# Changing an antibody Fv against a bacterial NTF2 family protein

The target is a bacterial nuclear transport factor 2 (NTF2) family protein.

Target sequence: MSEAIVQKQVEAYNSRDVNQFLSYYSQTITIYQHPDELLVSGLAQMKQRYGRFFEQNPELHCEIVNRIVFGPYVIDFEKVTGTTEKCVLEAVAIYRVEAGLIQQVYFL

Starting Fv, numbered sequentially along each chain: VH: QVQLVQSGAEVKKPGSSVKVSCKASGYTFGVAFDHWVRQAPGQGLEWIGVINEDLDEPAYNQKFKGRATITADKSTSTAYMELSSLRSEDTAVYYCARTDFFLRFTSKQKFVWGQGTLVTVSS VL: QIQLTQSPSSLSASVGDRVTITCSASSSIWTLYWYQQKPGKAPKAWIYKTTNLESGVPSRFSGSGSGTDYTLTISSLQPEDFATYYCQQHSRNSRTFGGGTKVEIK

Structure prediction before any mutation:
């Protein structure tokens, strides 16, 4: 279901396995900065961005602090550590899952 | 931290074109949005357009559509703005301004500004 | 495209005064940004997403608003606050600046 797919991509993120991470996303994935700023369109762009990021941050870790599940939607409050920033970074992500794949992400 | 350095001042004749460059330095792996803004002497800020470097998708203020061309070269970390068919009212300081969005933790969306490039259009 | 109207276009005030600058949008927007510019310098990011102060911005500054009406307030004006302030909105479909508000010494 929607939660299981989103959880698996978090686990792949935490292992920095870019191919496994991308396998949970649709070929037509779109990622926005809320409300309407398109950041990413398609898996090729995602692979470029996340591949470089995983390579440069070998201690990367995303902790899910809170999760809301509602139909095809999963909303995660995340804390990210292990980047070159040396501080805890926070994010809220909204995932829409359809046909067993993440179709859209909005970062607040 | 990203820093932006723009090309030097230019003096142009009416009817010609100018191409201003903006080189980014410092570490970044976010999605970059390169904006161009101008300010005529004694006037306010006027947005020209933007490019999403990853998608290579420029968008323009309607006022400049057809005259402005915004591009980016990711291999050199340099954005460009070209303005054609120059007129005296195009005399202004041209700024680049950059927003980086890094996926999963980019709640801030501030501009980092270049130093500005004076373009003078006179006959 | 969305028009931003700043008011007033200029004001004169004394050190210690409370200053309020307004920015009105021609149609509803999600959020607003503020920039400070001093003569001969590039603008500096000042307030992002309506209410959030940029790093290094003094707490005497605040931002508020929603929909079409937004404000920047300086609770107790200081000598270094004399500058021109611009509002700005951005979305995929429209990016505009207000005309600016020049804050001068009385």
């Amino acid at each position: 279901m929607s939660e299981a797919i989103v959880q698996k991509q978090v686990e792949a993120y935490n292992s920095r396995d870019v191919n496994q991470f991308l396998s949970y996303y649709s070929q037509t994935i779109t990622i926005y900065q809320h409300p309407d700023e398109l950041l990413v369109s398609g898996l090729a762009q995602m692979k470029q961005r996340y591949g470089r990021f995983f390579e440069q941050n070998p201690e990367l870790h995303c902790e899910i602090v809170n999760r809301i599940v509602f139909g095809p939607y999963v909303i995660d409050f995340e804390k990210v550590t292990g980047t070159t920033e040396k501080c805890v970074l926070e994010a809220v992500a909204i995932y829409r899952v359809e046909a067993g794949l993440i179709q859209q992400v909005y970062f607040l | 931290q990203v820093q932006l350095v723009q090309s030097g001042a230019e003096v142009k004749k009416p009817g010609s074109s100018v191409k201003v460059s903006c080189k980014a330095s410092g570490y970044t792996f976010g999605v970059a949005f390169d904006h161009w803004v101008r300010q005529a002497p004694g006037q306010g800020l006027e947005w020209i357009g933007v490019i999403n470097e990853d998608l290579d998708e420029p968008a323009y203020n309607q006022k400049f559509k057809g005259r402005a061309t915004i591009t980016a070269d990711k291999s050199t970390s340099t954005a460009y703005m070209e303005l054609s068919s120059l007129r005296s009212e195009d005399t202004a300081v041209y700024y680049c301004a950059r927003t980086d969005f890094f996926l999963r933790f980019t709640s801030k969306q501030k501009f980092v500004w270049g130093q500005g490039t004076l373009v003078t259009v006179s006959s | 495209q969305i028009q931003l109207t700043q008011s007033p276009s200029s004001l004169s005030a004394s050190v210690g005064d409370r200053v309020t600058i307004t920015c009105s949008a021609s149609s509803s927007i999600w959020t607003l940004y503020w920039y400070q510019q001093k003569p001969g310098k590039a603008p500096k990011a000042w307030i992002y997403k309506t209410t959030n102060l940029e790093s290094g911005v003094p707490s005497r500054f605040s931002g508020s608003g929603s929909g079409t009406d937004y404000t920047l307030t300086i609770s107790s004006l200081q000598p270094e606050d004399f500058a021109t302030y611009y509002c700005q909105q951005h979305s995929r479909n429209s990016r505009t600046f207000g005309g600016g508000t020049k804050v001068e010494i009385k």

All structures and binding outcomes here are computational predictions, and none has been measured.

## Round 1: VH N52M

VH N52, in CDR-H2, hydrogen-bonds to the backbone of target L38. Is the N52M variant predicted to outperform the starting design in binding?

No, it underperforms, and the starting design remains the current lead. The variant cannot be placed reliably on the target, so its contacts are unknown. Methionine lacks asparagine's amide, making loss of that hydrogen bond a plausible cause.

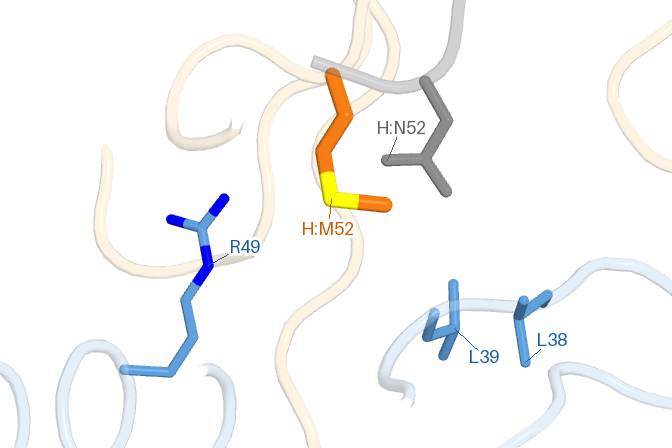
VH N52M near target L38, L39 and R49, with the old side chain in gray, the new one in orange and target residues in blue. Throughout, dashed lines are the polar contacts of just the one model drawn; the description keeps to bonds found in a majority of the models.

## Round 2: VH F105A

VH F105, in CDR-H3, rests against target F53 and L89. Does F105A hurt or help predicted binding?

It helps greatly, and this variant becomes the current lead. Alanine keeps only the L89 contact. VH T106 gains a hydrogen bond to the backbone of target E90, VH L55 reaches target Q45, and VH V31 shifts from target L39 to R49. Removing the bulky ring may let the loops settle into a better fit.

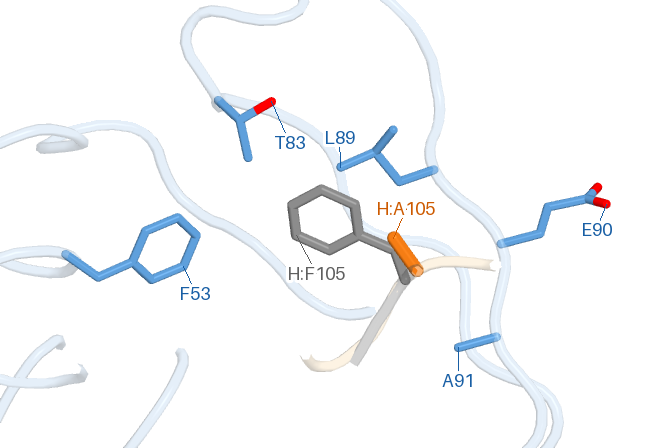
VH F105A with target F53, T83, L89, E90 and A91.

## Round 3: VH R104F

VH R104, in CDR-H3, hydrogen-bonds to target Q9 and Y95, forms a salt bridge with E78, and lies against Y13, E78, V80 and F107. Is R104F an upgrade?

No, it is a predicted downgrade. Phenylalanine touches target F53 and L89 instead, and framework residue VH K74 comes near the like-charged target R49. The likely problem is that a nonpolar ring cannot satisfy the polar partners that arginine reaches.

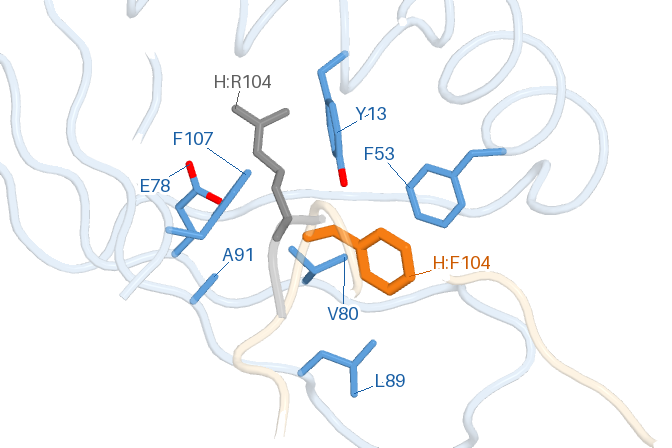
VH R104F with target Y13, F53, E78, V80, L89 and F107.

## Round 4: VL S91T

VL S91, in CDR-L3, only grazes target D36. Would S91T disrupt binding?

No, predicted binding looks undisturbed, and the current lead stays. Threonine brushes D36 just as lightly, so its extra methyl group seems to matter little at this margin of the interface.

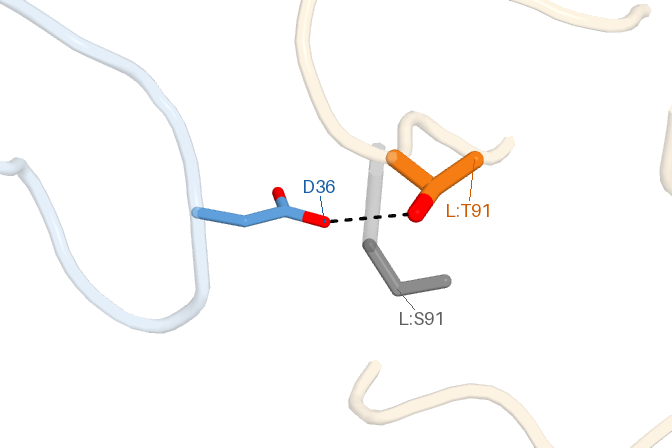
VL S91T beside target D36, with the old binder laid onto the new pose.

## Round 5: VL N93S

VL N93, also in CDR-L3, makes glancing contact with target E37. Is N93S expected to bind better than the current lead?

No, performance is on par, and the change is not kept. Serine has no consistent target contact, while VH K74 approaches the like charge of target R49. The asparagine apparently contributes little.

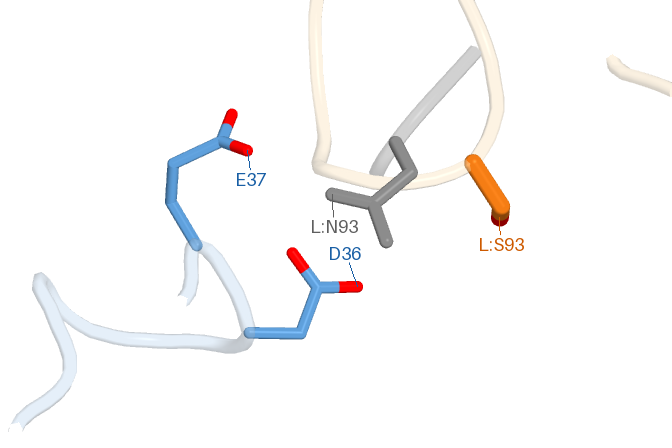
VL N93S near target D36 and E37.

## Round 6: VH F33N

VH F33, in CDR-H1, lies across target E37 and L39. Does F33N help or hurt?

It hurts predicted binding badly. Asparagine hydrogen-bonds to E37, and VL K49 gains a hydrogen bond to the backbone of target L108. However, VH N52 loses its bond to target L38, VH L55 leaves target Q45, and VH F101 leaves target Q33. The ring probably supports the surrounding interface in a way the new hydrogen bonds cannot replace.

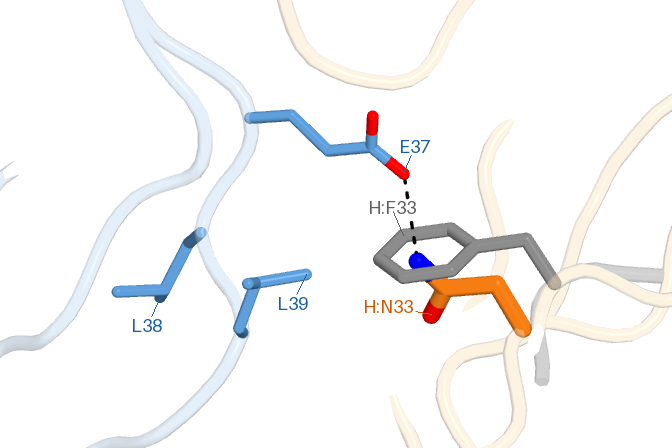
VH F33N with target E37, L38 and L39.

## Round 7: VH F101T

VH F101, in CDR-H3, covers target Q33, E37 and L39. Is F101T an upgrade?

No, it is computed to be a downgrade. Threonine retains only L39, which VH V31 now touches too. A short, branched side chain seems unable to span these strand residues as the broad ring does.

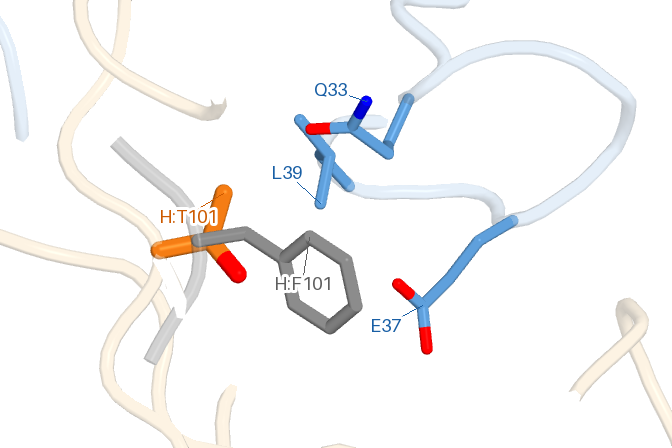
VH F101T with target Q33, E37 and L39.

## Round 8: VL N93K

The current lead still has VL N93, just skimming target E37. Would N93K disrupt binding?

No, modelled binding is about the same, so asparagine stays. Although lysine could in principle pair with the nearby target acids, it finds no lasting partner. As with serine, the result suggests that this side chain has little role at the interface.

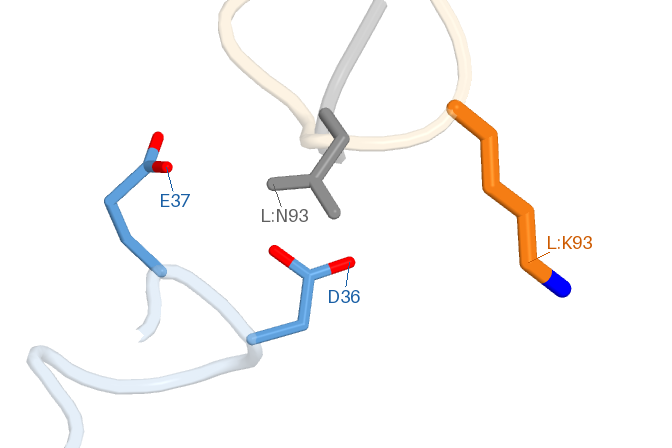
VL N93K near target D36 and E37.

## Round 9: VH V31W

VH V31, in CDR-H1, sits against target R49. Does the V31W variant outperform the current lead in predicted binding?

No, it underperforms by a wide margin. Tryptophan lands on target F53, which VH F29 no longer touches. VH D54 also loses its hydrogen bond to target Q45, and VH L103 loses target V40. The large indole probably crowds its neighbours out of position.

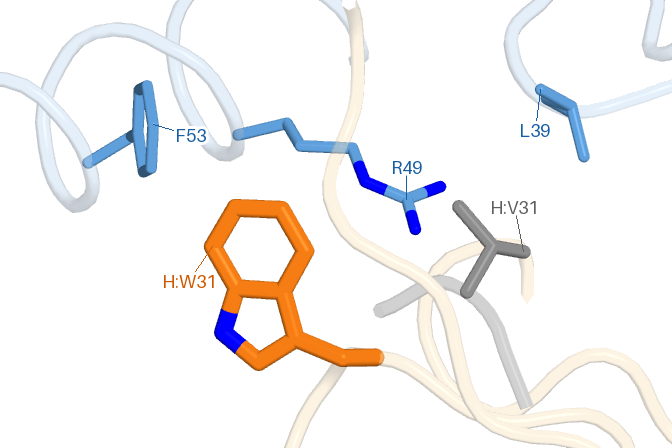
VH V31W with target L39, R49 and F53.

## Round 10: VH R104M

VH R104 bonds to target Q9, Y95 and E78 while nestling among Y13, V80 and F107. Does R104M hurt or help?

It hurts predicted binding. Methionine contacts target Y13, F21, Y50 and F107 but makes none of the polar bonds. VH F101 loses target E37, VH T106 loses its hydrogen bond to target E90, and VH K74 nears target R49. Together with R104F, this suggests that hydrophobic contact cannot replace arginine's charged tip.

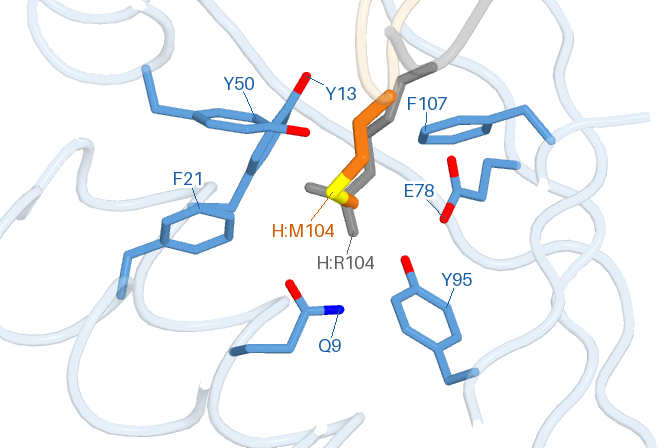
VH R104M with target Q9, Y13, F21, Y50, E78, Y95 and F107.

## Round 11: VH L103F

VH L103, in CDR-H3, fits among target L39, V40, Y50 and F107. Is L103F an upgrade?

No, the prediction is a downgrade. Phenylalanine keeps those partners and adds target R49, but VH V31, L55 and F101 lose their contacts with target R49, Q45 and E37, respectively. This hydrophobic site appears sized for leucine, so a larger residue may fit only at its neighbours' expense.

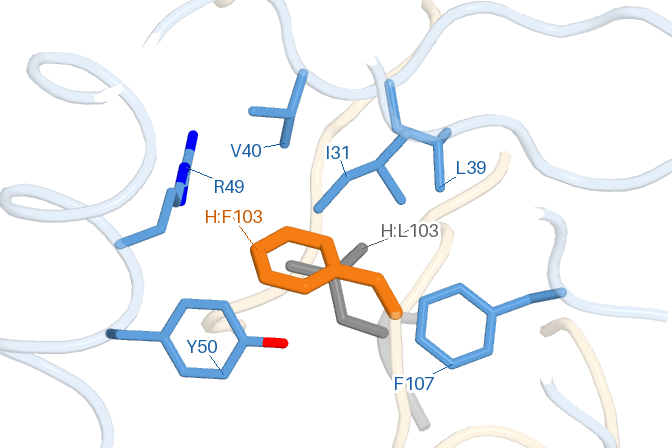
VH L103F with target I31, L39, V40, R49, Y50 and F107.

## Round 12: VH Q109Y

VH Q109, in CDR-H3, leans on target Q33. Would Q109Y disrupt binding?

Yes, binding is predicted to weaken. Tyrosine makes no stable contact with the target, and VH L55 loses target Q45. The rigid ring may be unable to reach Q33 the way a flexible glutamine does.

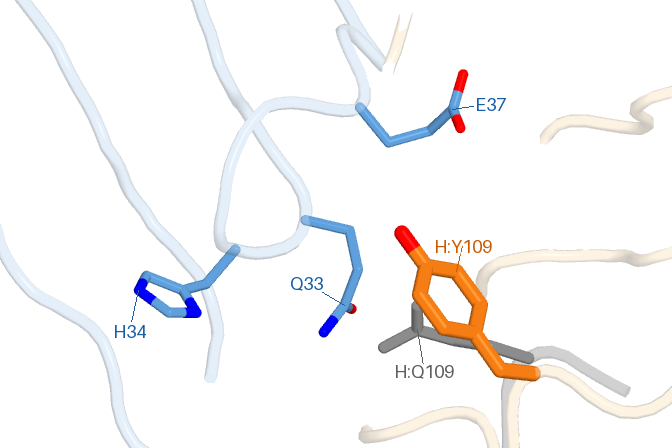
VH Q109Y near target Q33, H34 and E37.

## Round 13: VH D54L

VH D54, in CDR-H2, touches target Q45 and R49, with a hydrogen bond to the first and a salt bridge to the second. Is D54L expected to outperform the current lead?

No, it underperforms. Leucine rests on target V40 and Q45 without either polar bond. VH G30 and V31 both let go of target R49, with V31 moving to target L39. Aspartate's charge probably holds R49 where CDR-H1 can also engage it.

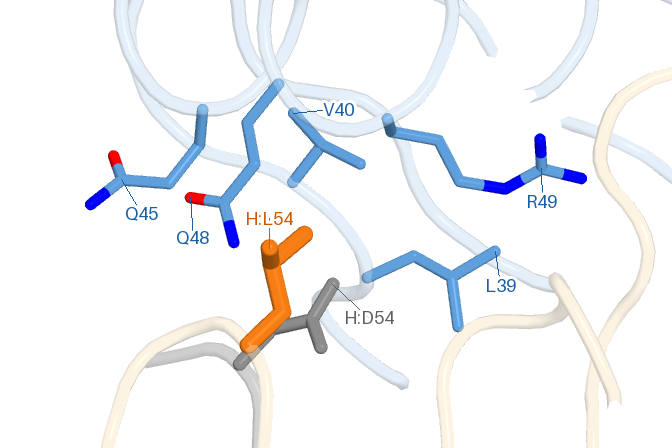
VH D54L with target L39, V40, Q45, Q48 and R49.

## Round 14: VH S107N

VH S107, in CDR-H3, scarcely reaches target Q33. Does S107N hurt or help?

It helps predicted binding and joins VH F105A in the current lead. Asparagine forms a hydrogen bond to Q33, with no other contacts gained or lost. Its longer side chain seems to close a gap that serine leaves open.

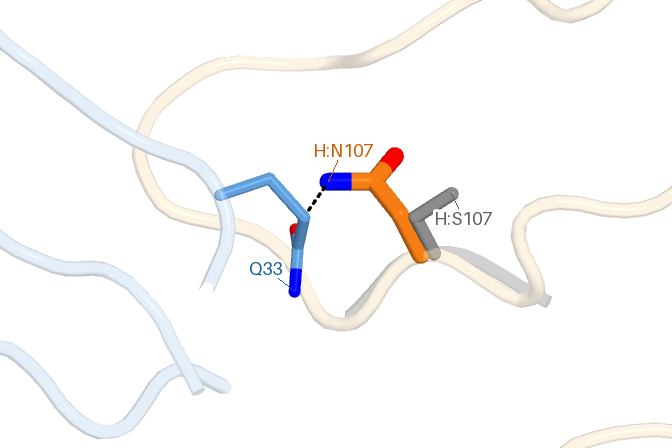
VH S107N beside target Q33.

## Round 15: VL R92K

VL R92, in CDR-L3, lies against target D36 and hydrogen-bonds to it through its own backbone. Is R92K an upgrade?

No, it is predicted to be more of a sidegrade, and arginine stays. Lysine preserves both interactions, and VL S91 gains a hydrogen bond to D36 without clear benefit. Either long, positive side chain appears to serve, and the backbone bond is available to both.

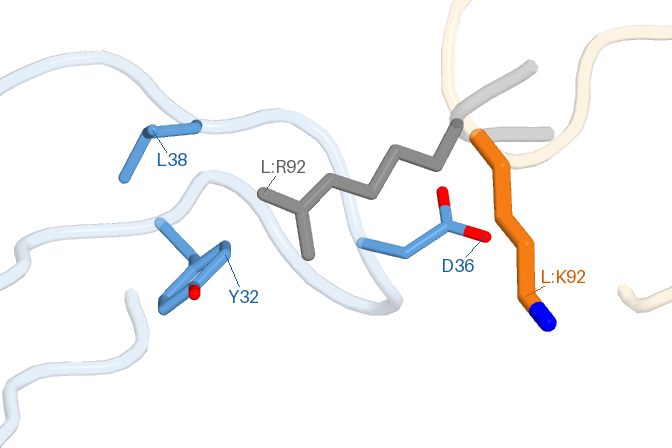
VL R92K with target Y32, D36 and L38.

## Round 16: VH L55I

VH L55, in CDR-H2, contacts target L38 and Q45. Would L55I disrupt binding?

No, computed binding looks undisturbed, and the current lead is unchanged. Isoleucine keeps L38 but not Q45, while VH V31 picks up target L39. With hydrophobic side chains of equal size, these small shifts may balance out.

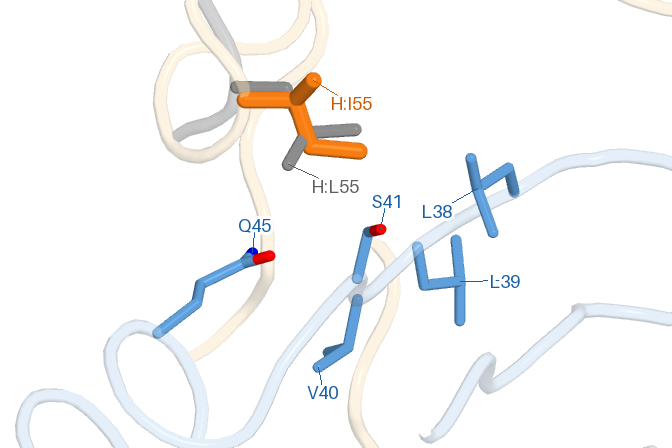
VH L55I with target L38, L39, V40, S41 and Q45.

## Round 17: VH G30E

VH G30, in CDR-H1, hydrogen-bonds through its backbone to target R49. Does the G30E variant outperform the current lead?

No, its predicted binding is far worse. Glutamate keeps the backbone bond but lies on target F53 and forms no salt bridge with R49. VH F29 loses F53, VH D54 loses its packing against target Q45, and VH F101 loses target E37. New contacts from VH V31 to target L39, and from VH T106 to target F107 and L108, do not compensate. As with V31W, a long side chain may be displacing VH F29.

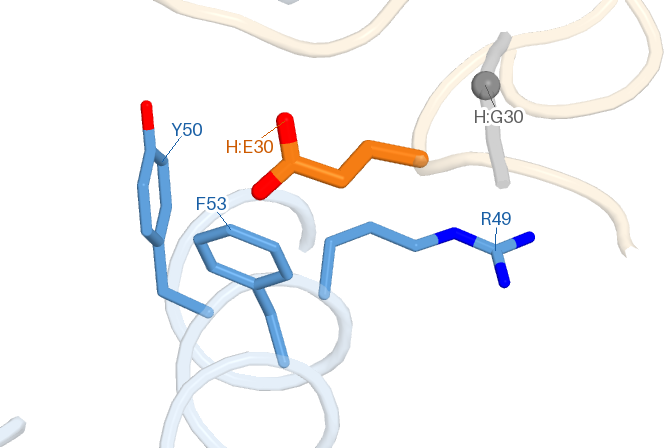
VH G30E with target R49, Y50 and F53.

## Round 18: VH G30T

The current lead retains VH G30 and its backbone bond to target R49. Does G30T hurt or help?

It helps predicted binding and is carried forward. Threonine keeps the bond, and VH F29 stays on target F53. VH V31 gains target L39, while VH R104 stops packing against target E78 but keeps the salt bridge. Threonine adds no target contact of its own, so the cause is uncertain. It may steady the loop while being short enough to avoid glutamate's intrusion.

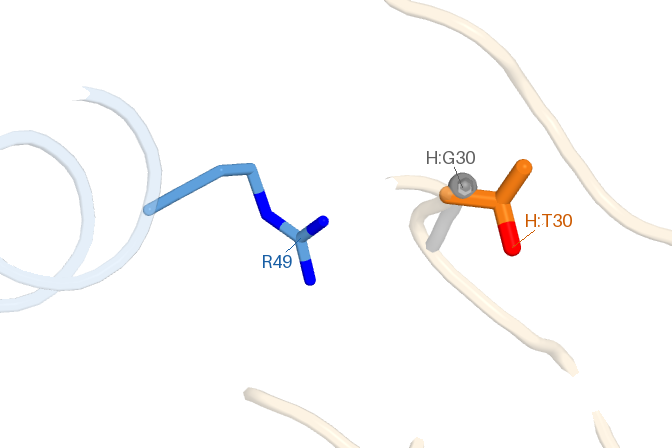
VH G30T beside target R49.

## The resulting design

The best design overall is VH G30T+F105A+S107N with VL unchanged. It is predicted to bind far better than the starting Fv, and its interface is modelled with confidence.

Final Fv: VH: QVQLVQSGAEVKKPGSSVKVSCKASGYTFTVAFDHWVRQAPGQGLEWIGVINEDLDEPAYNQKFKGRATITADKSTSTAYMELSSLRSEDTAVYYCARTDFFLRATNKQKFVWGQGTLVTVSS VL: QIQLTQSPSSLSASVGDRVTITCSASSSIWTLYWYQQKPGKAPKAWIYKTTNLESGVPSRFSGSGSGTDYTLTISSLQPEDFATYYCQQHSRNSRTFGGGTKVEIK

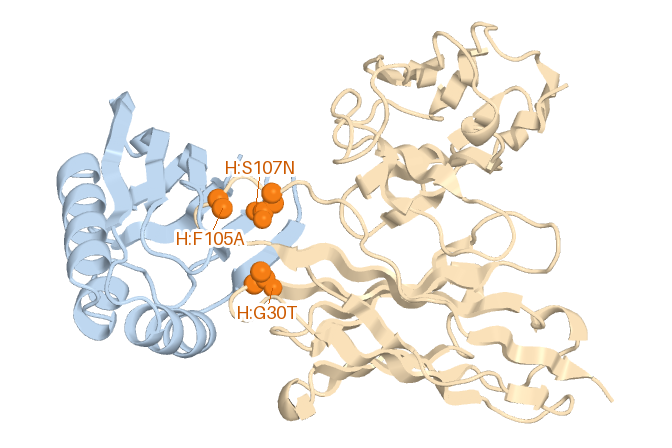
The whole final complex, with the target in pale blue, the binder in pale orange and the side chains that differ from the start as orange spheres.

## What this target wants from a binder

The predictions favor a CDR-H3 that places arginine at VH 104 to meet target Q9, E78 and Y95, and leucine at VH 103 among target L39, V40, Y50 and F107. They prefer a small alanine to phenylalanine at VH 105, and amide side chains at VH 107 and 109 beside target Q33.

Along target E37 to L39, they favor aromatic rings at VH 33 and 101, with asparagine at VH 52 bonding to the strand's backbone. At the helix carrying target Q45, R49 and F53, they favor aspartate at VH 54 and compact threonine and valine at VH 30 and 31, leaving F53 to VH F29.

VL W30, R92 and R95 cover target H34 to E37. The changes tried at VL 91 to 93, like isoleucine at VH 55, make little predicted difference.

The predictions argue against replacing the polar side chains at VH 52, 54 and 104 with hydrophobic ones, shrinking the rings at VH 33 and 101, or putting long or bulky residues at VH 30, 31, 103 and 109 in place of those favored here. A new contact is seldom worth having when it costs the neighbours theirs.